# Side-chain changes in a nanobody against an addiction module antidote protein

The target is an addiction module antidote protein from Candidatus Erwinia dacicola, possibly a single domain of it.

Target sequence: MTNKFNNQQEIVEYLNLQAESGYHRVLIAAIRTVVRDKGVDPVAREACMTIDEVGSTLSGKTEPSFSAILKITKALRLKLHFTIA

Starting nanobody (VHH): QVQLQESGGGLVQAGGSLRLSCAASGRTAFIFGVGWFRQAPGKEREFVATIFLELGETYYTDSVKGRFTISRDNAKNTVYLQMNSLKPDDTAVYYCAAALKYSEYHPRPGSYDYWGQGTQVTVSS

The two are predicted to dock like this:
């Protein structure tokens, strides 16, 4: 199944839902899905990262740096917020 | 908001093969995992297989390992269950189910948010 999001609110809802498990591989996979939907090239450009850097960060093969994740989420026009569990 | 439709069931002789399809429509962007369950008459619904789409992880119940393969077709919003070397014990109604999030308890039916109507698989000896 190919994930296509209709708007930014759906992207936020999807990412927050996948973050609920606390399992980092699930959240990384969810961010990868959103980046693929938006296009890797424009996201990499906005994040000031190469396409290869974005790909390796989101590959699921290694533990990415937190700073790389934050650059990508900022490029997606997202802000990190915390709520009480 | 998510609709699932199974197809591909039918009657097959022992040792034969069938491929089940689970077509999703509606709010499909939110599907994180798809599972197959089966229910024989007089028995409880039993976990068969799950795929977590973007994780690429697959899980199978022991009795189908090596015989069944779960896979997906990205272009068609469809998940498949390829069933080879079928046995009379595989006779059941097969259901696909969609989960909106990952769960380590994915063999449990309660981990799934949407269900299809089911397709009959009958394996004759």
């Amino acid at each position: 199944m190919t994930n296509k999001f209709n708007n930014q609110q759906e992207i936020v809802e999807y990412l927050n839902l996948q973050a609920e498990s606390g399992y980092h591989r699930v959240l990384i996979a969810a961010i990868r899905t959103v980046v693929r939907d938006k296009g890797v090239d424009p996201v990499a450009r906005e994040a000031c990262m190469t396409i290869d850097e974005v790909g390796s960060t989101l590959s699921g093969k290694t533990e990415p740096s937190f700073s790389a994740i934050l650059k990508i989420t900022k490029a997606l026009r997202l802000k990190l917020h915390f709520t009480i569990a | 908001q998510v609709q699932l439709q199974e197809s591909g069931g039918g009657l097959v002789q022992a040792g034969g093969s069938l491929r089940l399809s689970c077509a999703a429509s509606g709010r499909t962007a939110f599907i994180f995992g798809v599972g197959w369950f089966r229910q024989a008459p007089g028995k409880e619904r039993e976990f068969v297989a799950t795929i977590f789409l973007e994780l690429g992880e697959t899980y199978y119940t022991d009795s189908v390992k090596g015989r069944f393969t779960i896979s997906r077709d990205n272009a068609k919003n469809t998940v498949y269950l390829q069933m080879n070397s079928l046995k009379p014990d595989d006779t059941a109604v097969y259901y696909c189910a969609a989960a909106l999030k990952y769960s380590e308890y994915h063999p449990r039916p309660g981990s799934y948010d949407y269900w299809g109507q089911g397709t009959q698989v009958t394996v004759s000896s």

The site spans the target's N-terminal loop (M1 to F5), helical residues from E10 to E20, the loop residue Y23, and a helical stretch from R25 onward. Numbering runs sequentially along each chain, without an antibody scheme.

All structures and outcomes here come from computation, and none from an assay. Each mutant is built on, and compared with, the reference: the best design up to that point, initially the starting nanobody. Changes are always in the binder.

## F30Y + L55K

The F30Y + L55K mutant is predicted to perform far worse than the reference. It cannot be placed reliably on the target. In the reference, F30 in CDR1 rests against the target's E10, E13 and Y14, and L55 in CDR2 against its R25, V26 and A29. Lysine may be unwelcome beside the positive R25, but the two changes are not separated here.

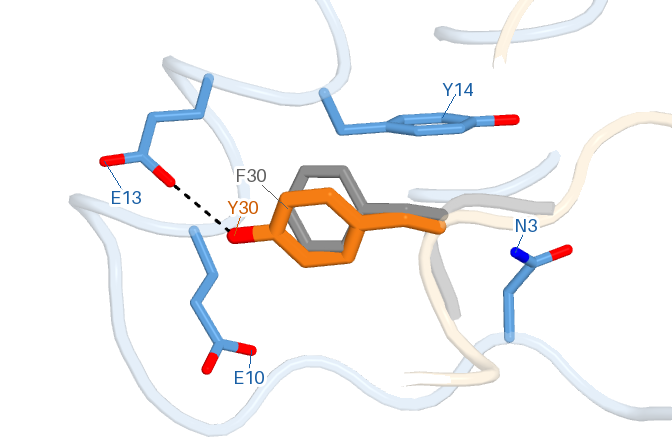
F30Y near target N3, E10, E13 and Y14, with the old side chain gray, the new one orange and target residues blue. Throughout, dashed lines are the polar contacts of just the one model drawn; only those that persist from model to model count as bonds in the text.

## F32S + V34I + L100I + Y102F

With these changes, predicted binding drops sharply. No dependable pose emerges. In the reference, binder F32 contacts target Q18 and V26, V34 grazes target M1, the L100 backbone hydrogen-bonds to target Q18, and Y102 lies against target Y23 and V26. Serine in place of an aromatic ring is the most drastic change and a plausible cause.

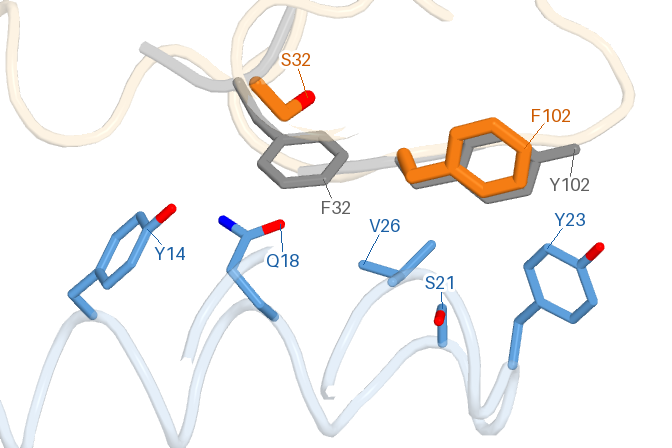
Y102F and F32S with target Y14, Q18, S21, Y23 and V26.

## I31V + L55W + E57Q + Y102D

This mutant's predicted affinity decreases greatly. Its position on the target is uncertain. Valine shortens binder I31, which touches target M1, and tryptophan adds bulk at 55. Glutamine removes the charge that binder E57 pairs with target R25, while aspartate puts a charge where a ring meets target Y23 and V26. Any of these could contribute.

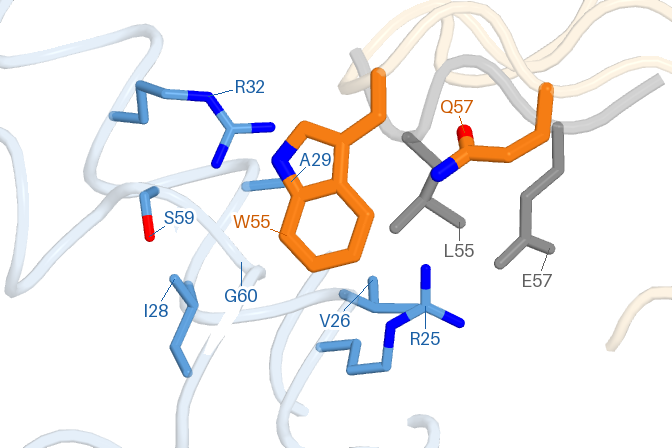
L55W and E57Q, overlaid on the reference pose, with target R25, V26, A29 and R32.

## F30Y

With F30Y alone, the binder's modelled hold is weaker. The tyrosine still touches target E10 and hydrogen-bonds to E13, but loses contact with Y14. Binder R27 loses its salt bridge to target E13, and binder R72 comes near the like-charged target R36. The hydroxyl seems to draw the ring away from useful packing, at a cost the new hydrogen bond does not repay.

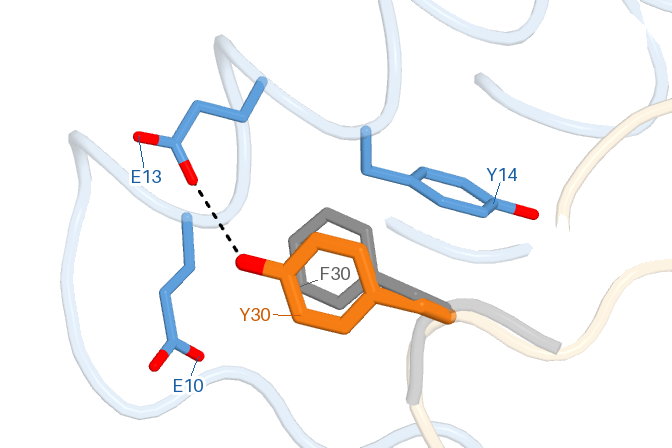
F30Y with target E10, E13 and Y14.

## Y102F

The Y102F mutant is predicted to outperform the reference. This CDR3 ring lies against target Y23 and V26 both before and after, so the contacts do not explain the gain. Possibly a largely nonpolar patch is better off without a hydroxyl to accommodate. Y102F is carried forward.

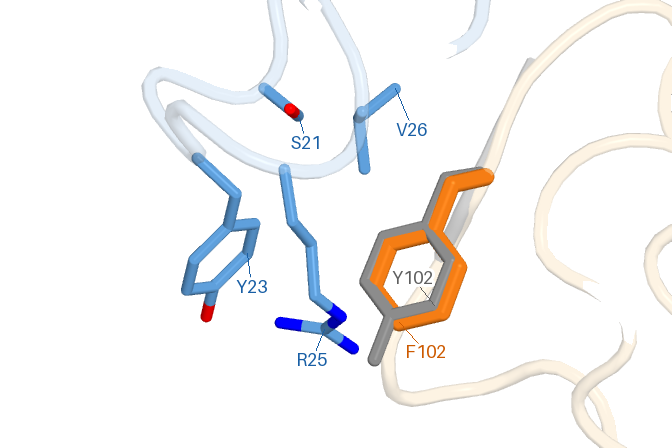
Y102F with target S21, Y23, R25 and V26.

## F30Y + L55N

Computed binding falls steeply with F30Y + L55N. The model finds no trustworthy arrangement of the pair. Binder F30, which in this reference also reaches target F5, again gains a hydroxyl, and a polar amide replaces the leucine over target V26 and A29. F30Y alone cost less on the starting design, suggesting that L55N adds to the damage.

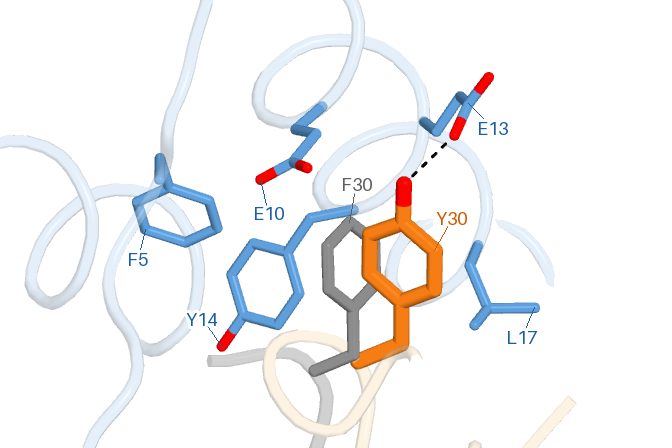
F30Y with target F5, E10, E13, Y14 and L17.

## L55V + E104R

Predicted affinity decreases markedly in the L55V + E104R mutant. The shorter valine keeps target V26 but no longer reaches R25 or A29. In CDR3, E104 hydrogen-bonds to target Y23, whereas arginine makes no lasting contact. Binder F30 also loses target F5. Both changed positions give up interactions, so neither can take the blame alone.

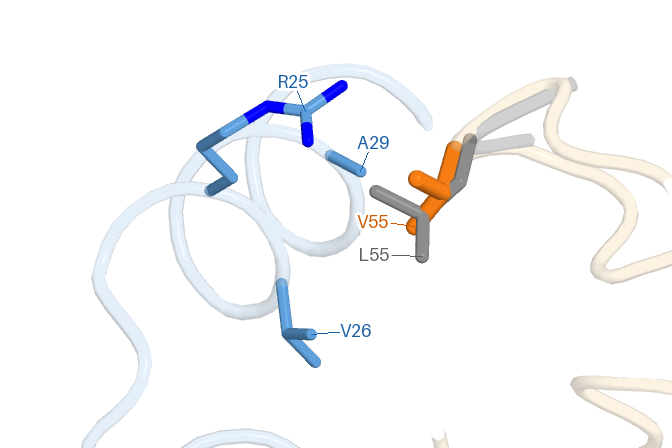
L55V with target R25, V26 and A29.

## F32N + F52L + L100P + E104D

Here the binder's predicted hold is much weaker. No reliable complex forms in the model. Asparagine removes the ring facing target Q18 and V26, and proline may distort the binder backbone that bonds to Q18. Aspartate shortens the partner of target Y23, while binder F52 has no steady contact to lose. The individual effects are unresolved.

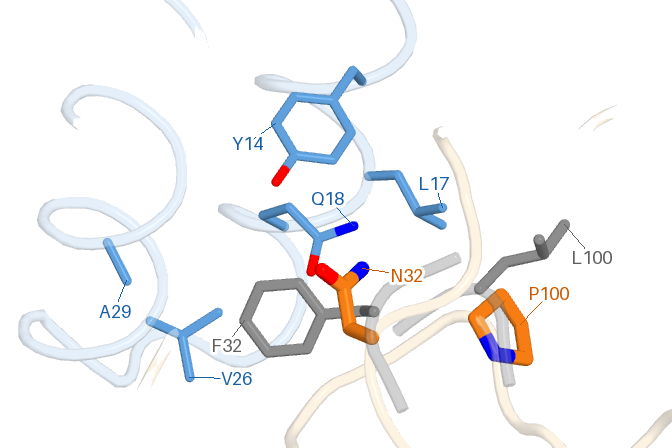
F32N and L100P with target Y14, L17, Q18, V26 and A29.

## R27Y + L55W + Y59E + F102L

This mutant fares far worse than the reference in the prediction. Its pose is undetermined. Tyrosine cannot keep binder R27's salt bridge to target E13, and glutamate replaces binder Y59, which only brushes target R25. Tryptophan may crowd the surface around target V26 and A29, while leucine at 102 may cover Y23 less well than a ring.

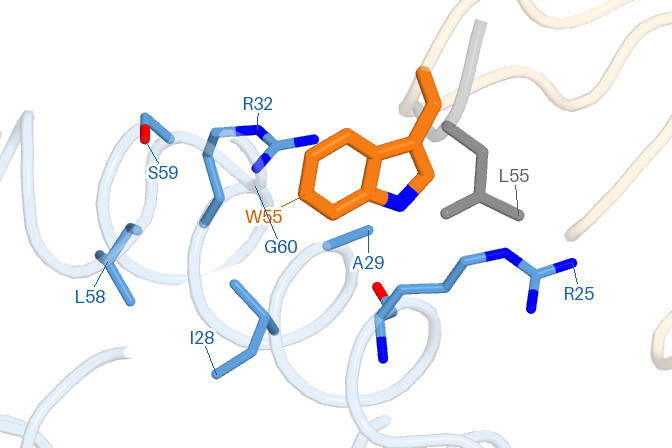
L55W, overlaid on the reference pose, with target R25, I28, A29 and R32.

## I31R + F32W + L55I + L100K

Expected binding goes down heavily with this combination. The binder finds no convincing placement. Arginine brings charge to the contact with target M1, and lysine does so beside target Q18. Tryptophan and isoleucine remain hydrophobic but reshape the contacts with target V26. Shape may matter as well as polarity, though no change is isolated.

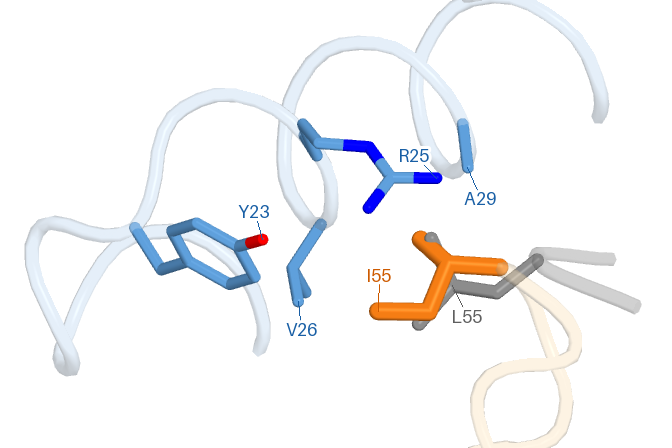
L55I with target Y23, R25, V26 and A29.

## A29D + F30M + F32T + L100V

The mutant's computed affinity is greatly reduced. Its docking is again unreliable. Binder A29 sits against target N3, K4 and F5, with a backbone hydrogen bond to N3, and aspartate may be hard to fit there. Both CDR1 phenylalanine rings are also removed, probably costing packing, and valine adds branching beside the backbone bond to target Q18.

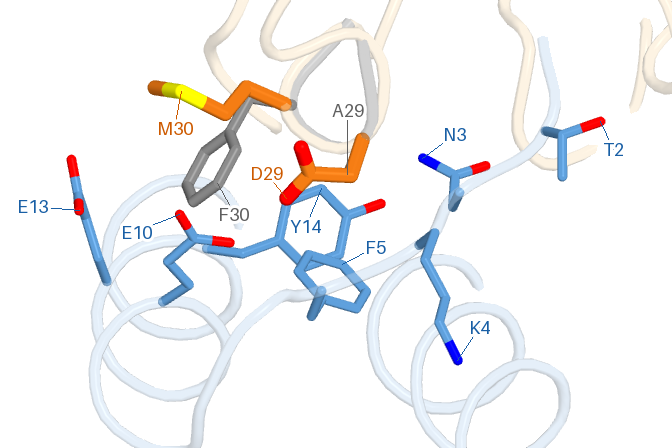
F30M and A29D, overlaid on the reference pose, with target N3, K4, F5, E10, E13 and Y14.

## L53V + E57D + Y59S + E104D

In this mutant, the modelled grip on the target is weaker. Binder D57 keeps the salt bridge to target R25, although S59 loses the faint contact there. D104 keeps the hydrogen bond to target Y23 and now also presses against it. However, binder V53 and A24 lose target M1, and binder A29 loses target N3. A loosened target N-terminus is the likeliest explanation.

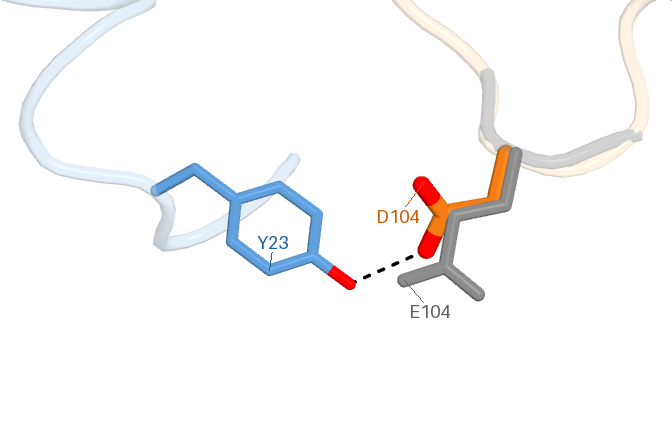
E104D with target Y23.

## L100N

The L100N mutant is predicted to perform on par with the reference. The hydrogen bond to target Q18 comes from the binder's backbone and survives, which probably explains the tolerance. Binder R27 loses its salt bridge to target E13 with no evident net cost. The change is not kept.

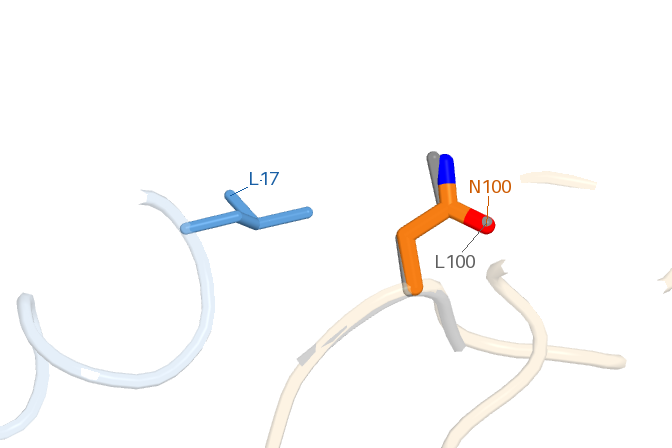
L100N with target L17.

## E104D + P107D

With E104D + P107D, predicted binding goes up. The shorter acid retains the hydrogen bond to target Y23 and adds close packing against it. Binder position 107 has no steady target contact as either residue, though replacing proline could alter the CDR3 loop. The snugger fit at Y23 is a plausible cause, but it is not isolated. Both changes are carried forward.

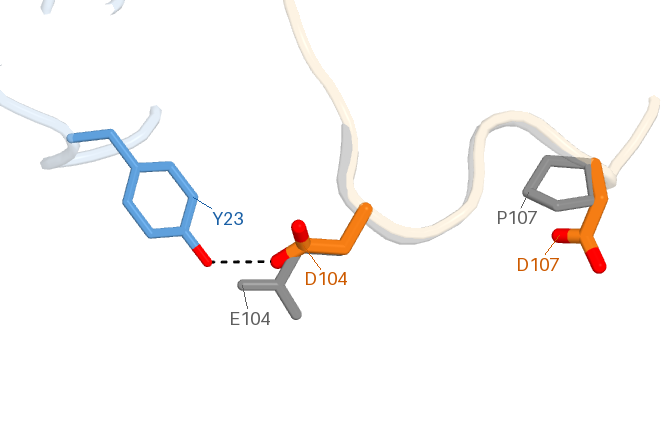
E104D and P107D with target Y23.

## F52Y + E54A + T58I + K101R

This mutant's predicted affinity increases. Binder A54 gives up glutamate's salt bridge to target R36, but keeps the backbone hydrogen bond to R32 and now nestles against target A29. Binder R101 preserves lysine's salt bridge to target E20. Positions 52 and 58 in CDR2 make no steady contact before or after.

Framework N74 also picks up contacts with target M1 and T2. Closer seating of the binder may account for the gain, which belongs to the set as a whole. All four changes enter the reference.

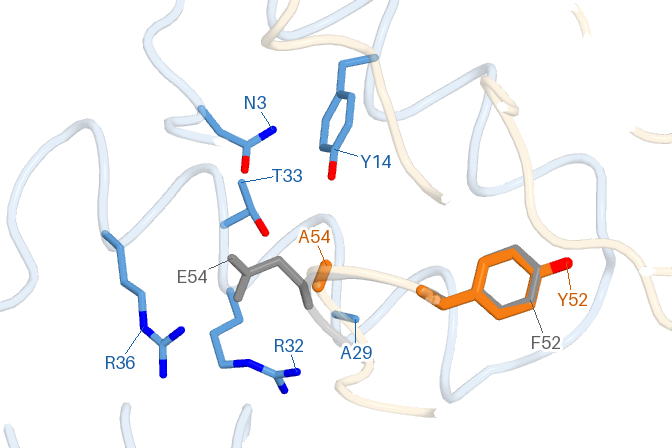
E54A and F52Y with target Y14, A29, R32, T33 and R36.

## F30L + L100I

With F30L + L100I, the binder's predicted hold is essentially unchanged. Leucine keeps target E13 and Y14 but loses E10. Isoleucine keeps the backbone bond to target Q18 and adds contact with L17. Binder F32 gains target Y14 and F102 gains Q18 and S21, while binder A29 loses packing with target N3. Gains and losses appear to cancel, and the reference stands.

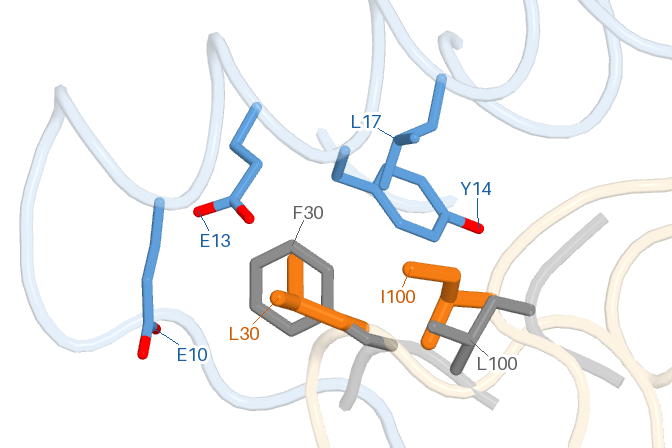
F30L and L100I with target E10, E13, Y14 and L17.

## R27K + A29M

The R27K + A29M mutant is computed to do about as well as the reference. Lysine forms a salt bridge with target E10 in place of E13, suggesting that either acid can serve. Methionine still touches target N3 and F5 but lacks the backbone bond to N3, and binder N74 loses a backbone bond to target T2. Neither change is adopted.

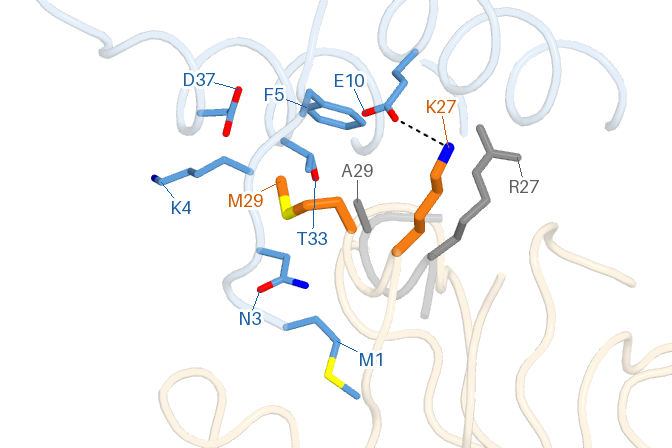
A29M and R27K with target M1, N3, K4, F5 and E10.

## R27L + F32G + L53P + F102S

Modelled binding drops drastically with these changes. No credible pose remains. Leucine removes the charge paired with target E13, and proline replaces a leucine touching target M1. Glycine and serine strip away both rings that meet target V26, probably a serious loss, though not separable from the rest.

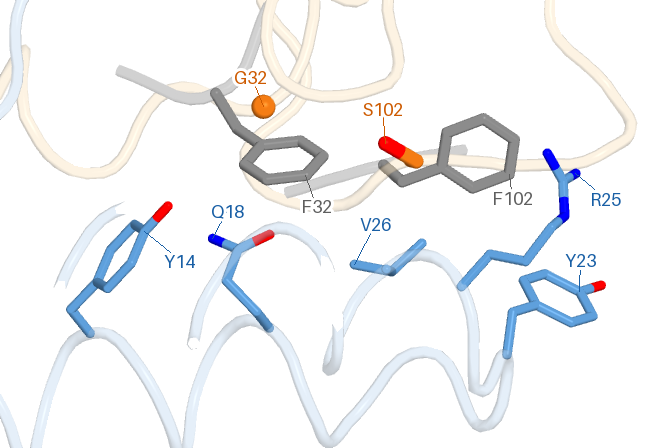
F102S and F32G with target Y14, Q18, Y23, R25 and V26.

## The best design and what the target wants

The best design carries F52Y + E54A + T58I + K101R + Y102F + E104D + P107D. It is predicted to bind far better than the starting nanobody, with a confidently modelled interface.

Final sequence: QVQLQESGGGLVQAGGSLRLSCAASGRTAFIFGVGWFRQAPGKEREFVATIYLALGEIYYTDSVKGRFTISRDNAKNTVYLQMNSLKPDDTAVYYCAAALRFSDYHDRPGSYDYWGQGTQVTVSS

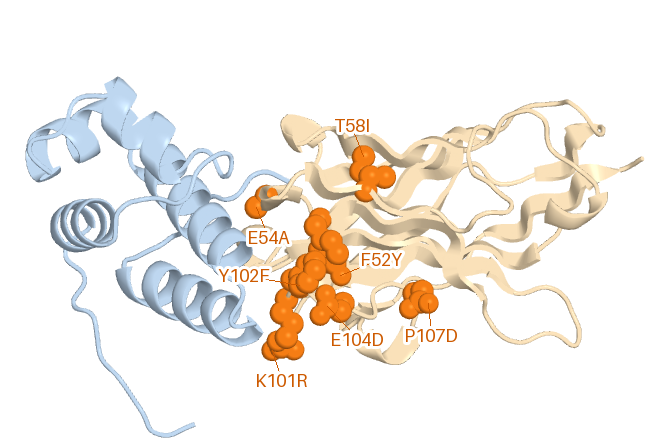
The whole final complex, with the target pale blue, the binder pale orange and side chains that differ from the start as orange spheres.

The predictions favor hydrophobic cover for target V26 and its neighbors, supplied by binder F32, L55 and F102. Every mutant altering 32 or 55 fares far worse, although always with other changes present. At 102, phenylalanine is preferred to tyrosine. Binder position 30 suits a nonpolar residue against target Y14: phenylalanine, or leucine when paired with L100I. Binder A24, I31, L53, N74 and N77 hold the target's N-terminus.

Around this core, the favored designs place a positive residue at binder 101 for target E20, an acid at 57 for target R25, and an acid at 104, aspartate in the best design, for target Y23. Alanine fits at 54, and the salt bridge from 27 appears less critical. Position 100 works mainly through its backbone and accepts leucine, isoleucine or asparagine.

The predictions argue against tyrosine at 30 and, less directly, against replacing F32 or L55, putting small or charged residues at 102, reversing the charge at 104, or loosening the contacts with target M1 and N3.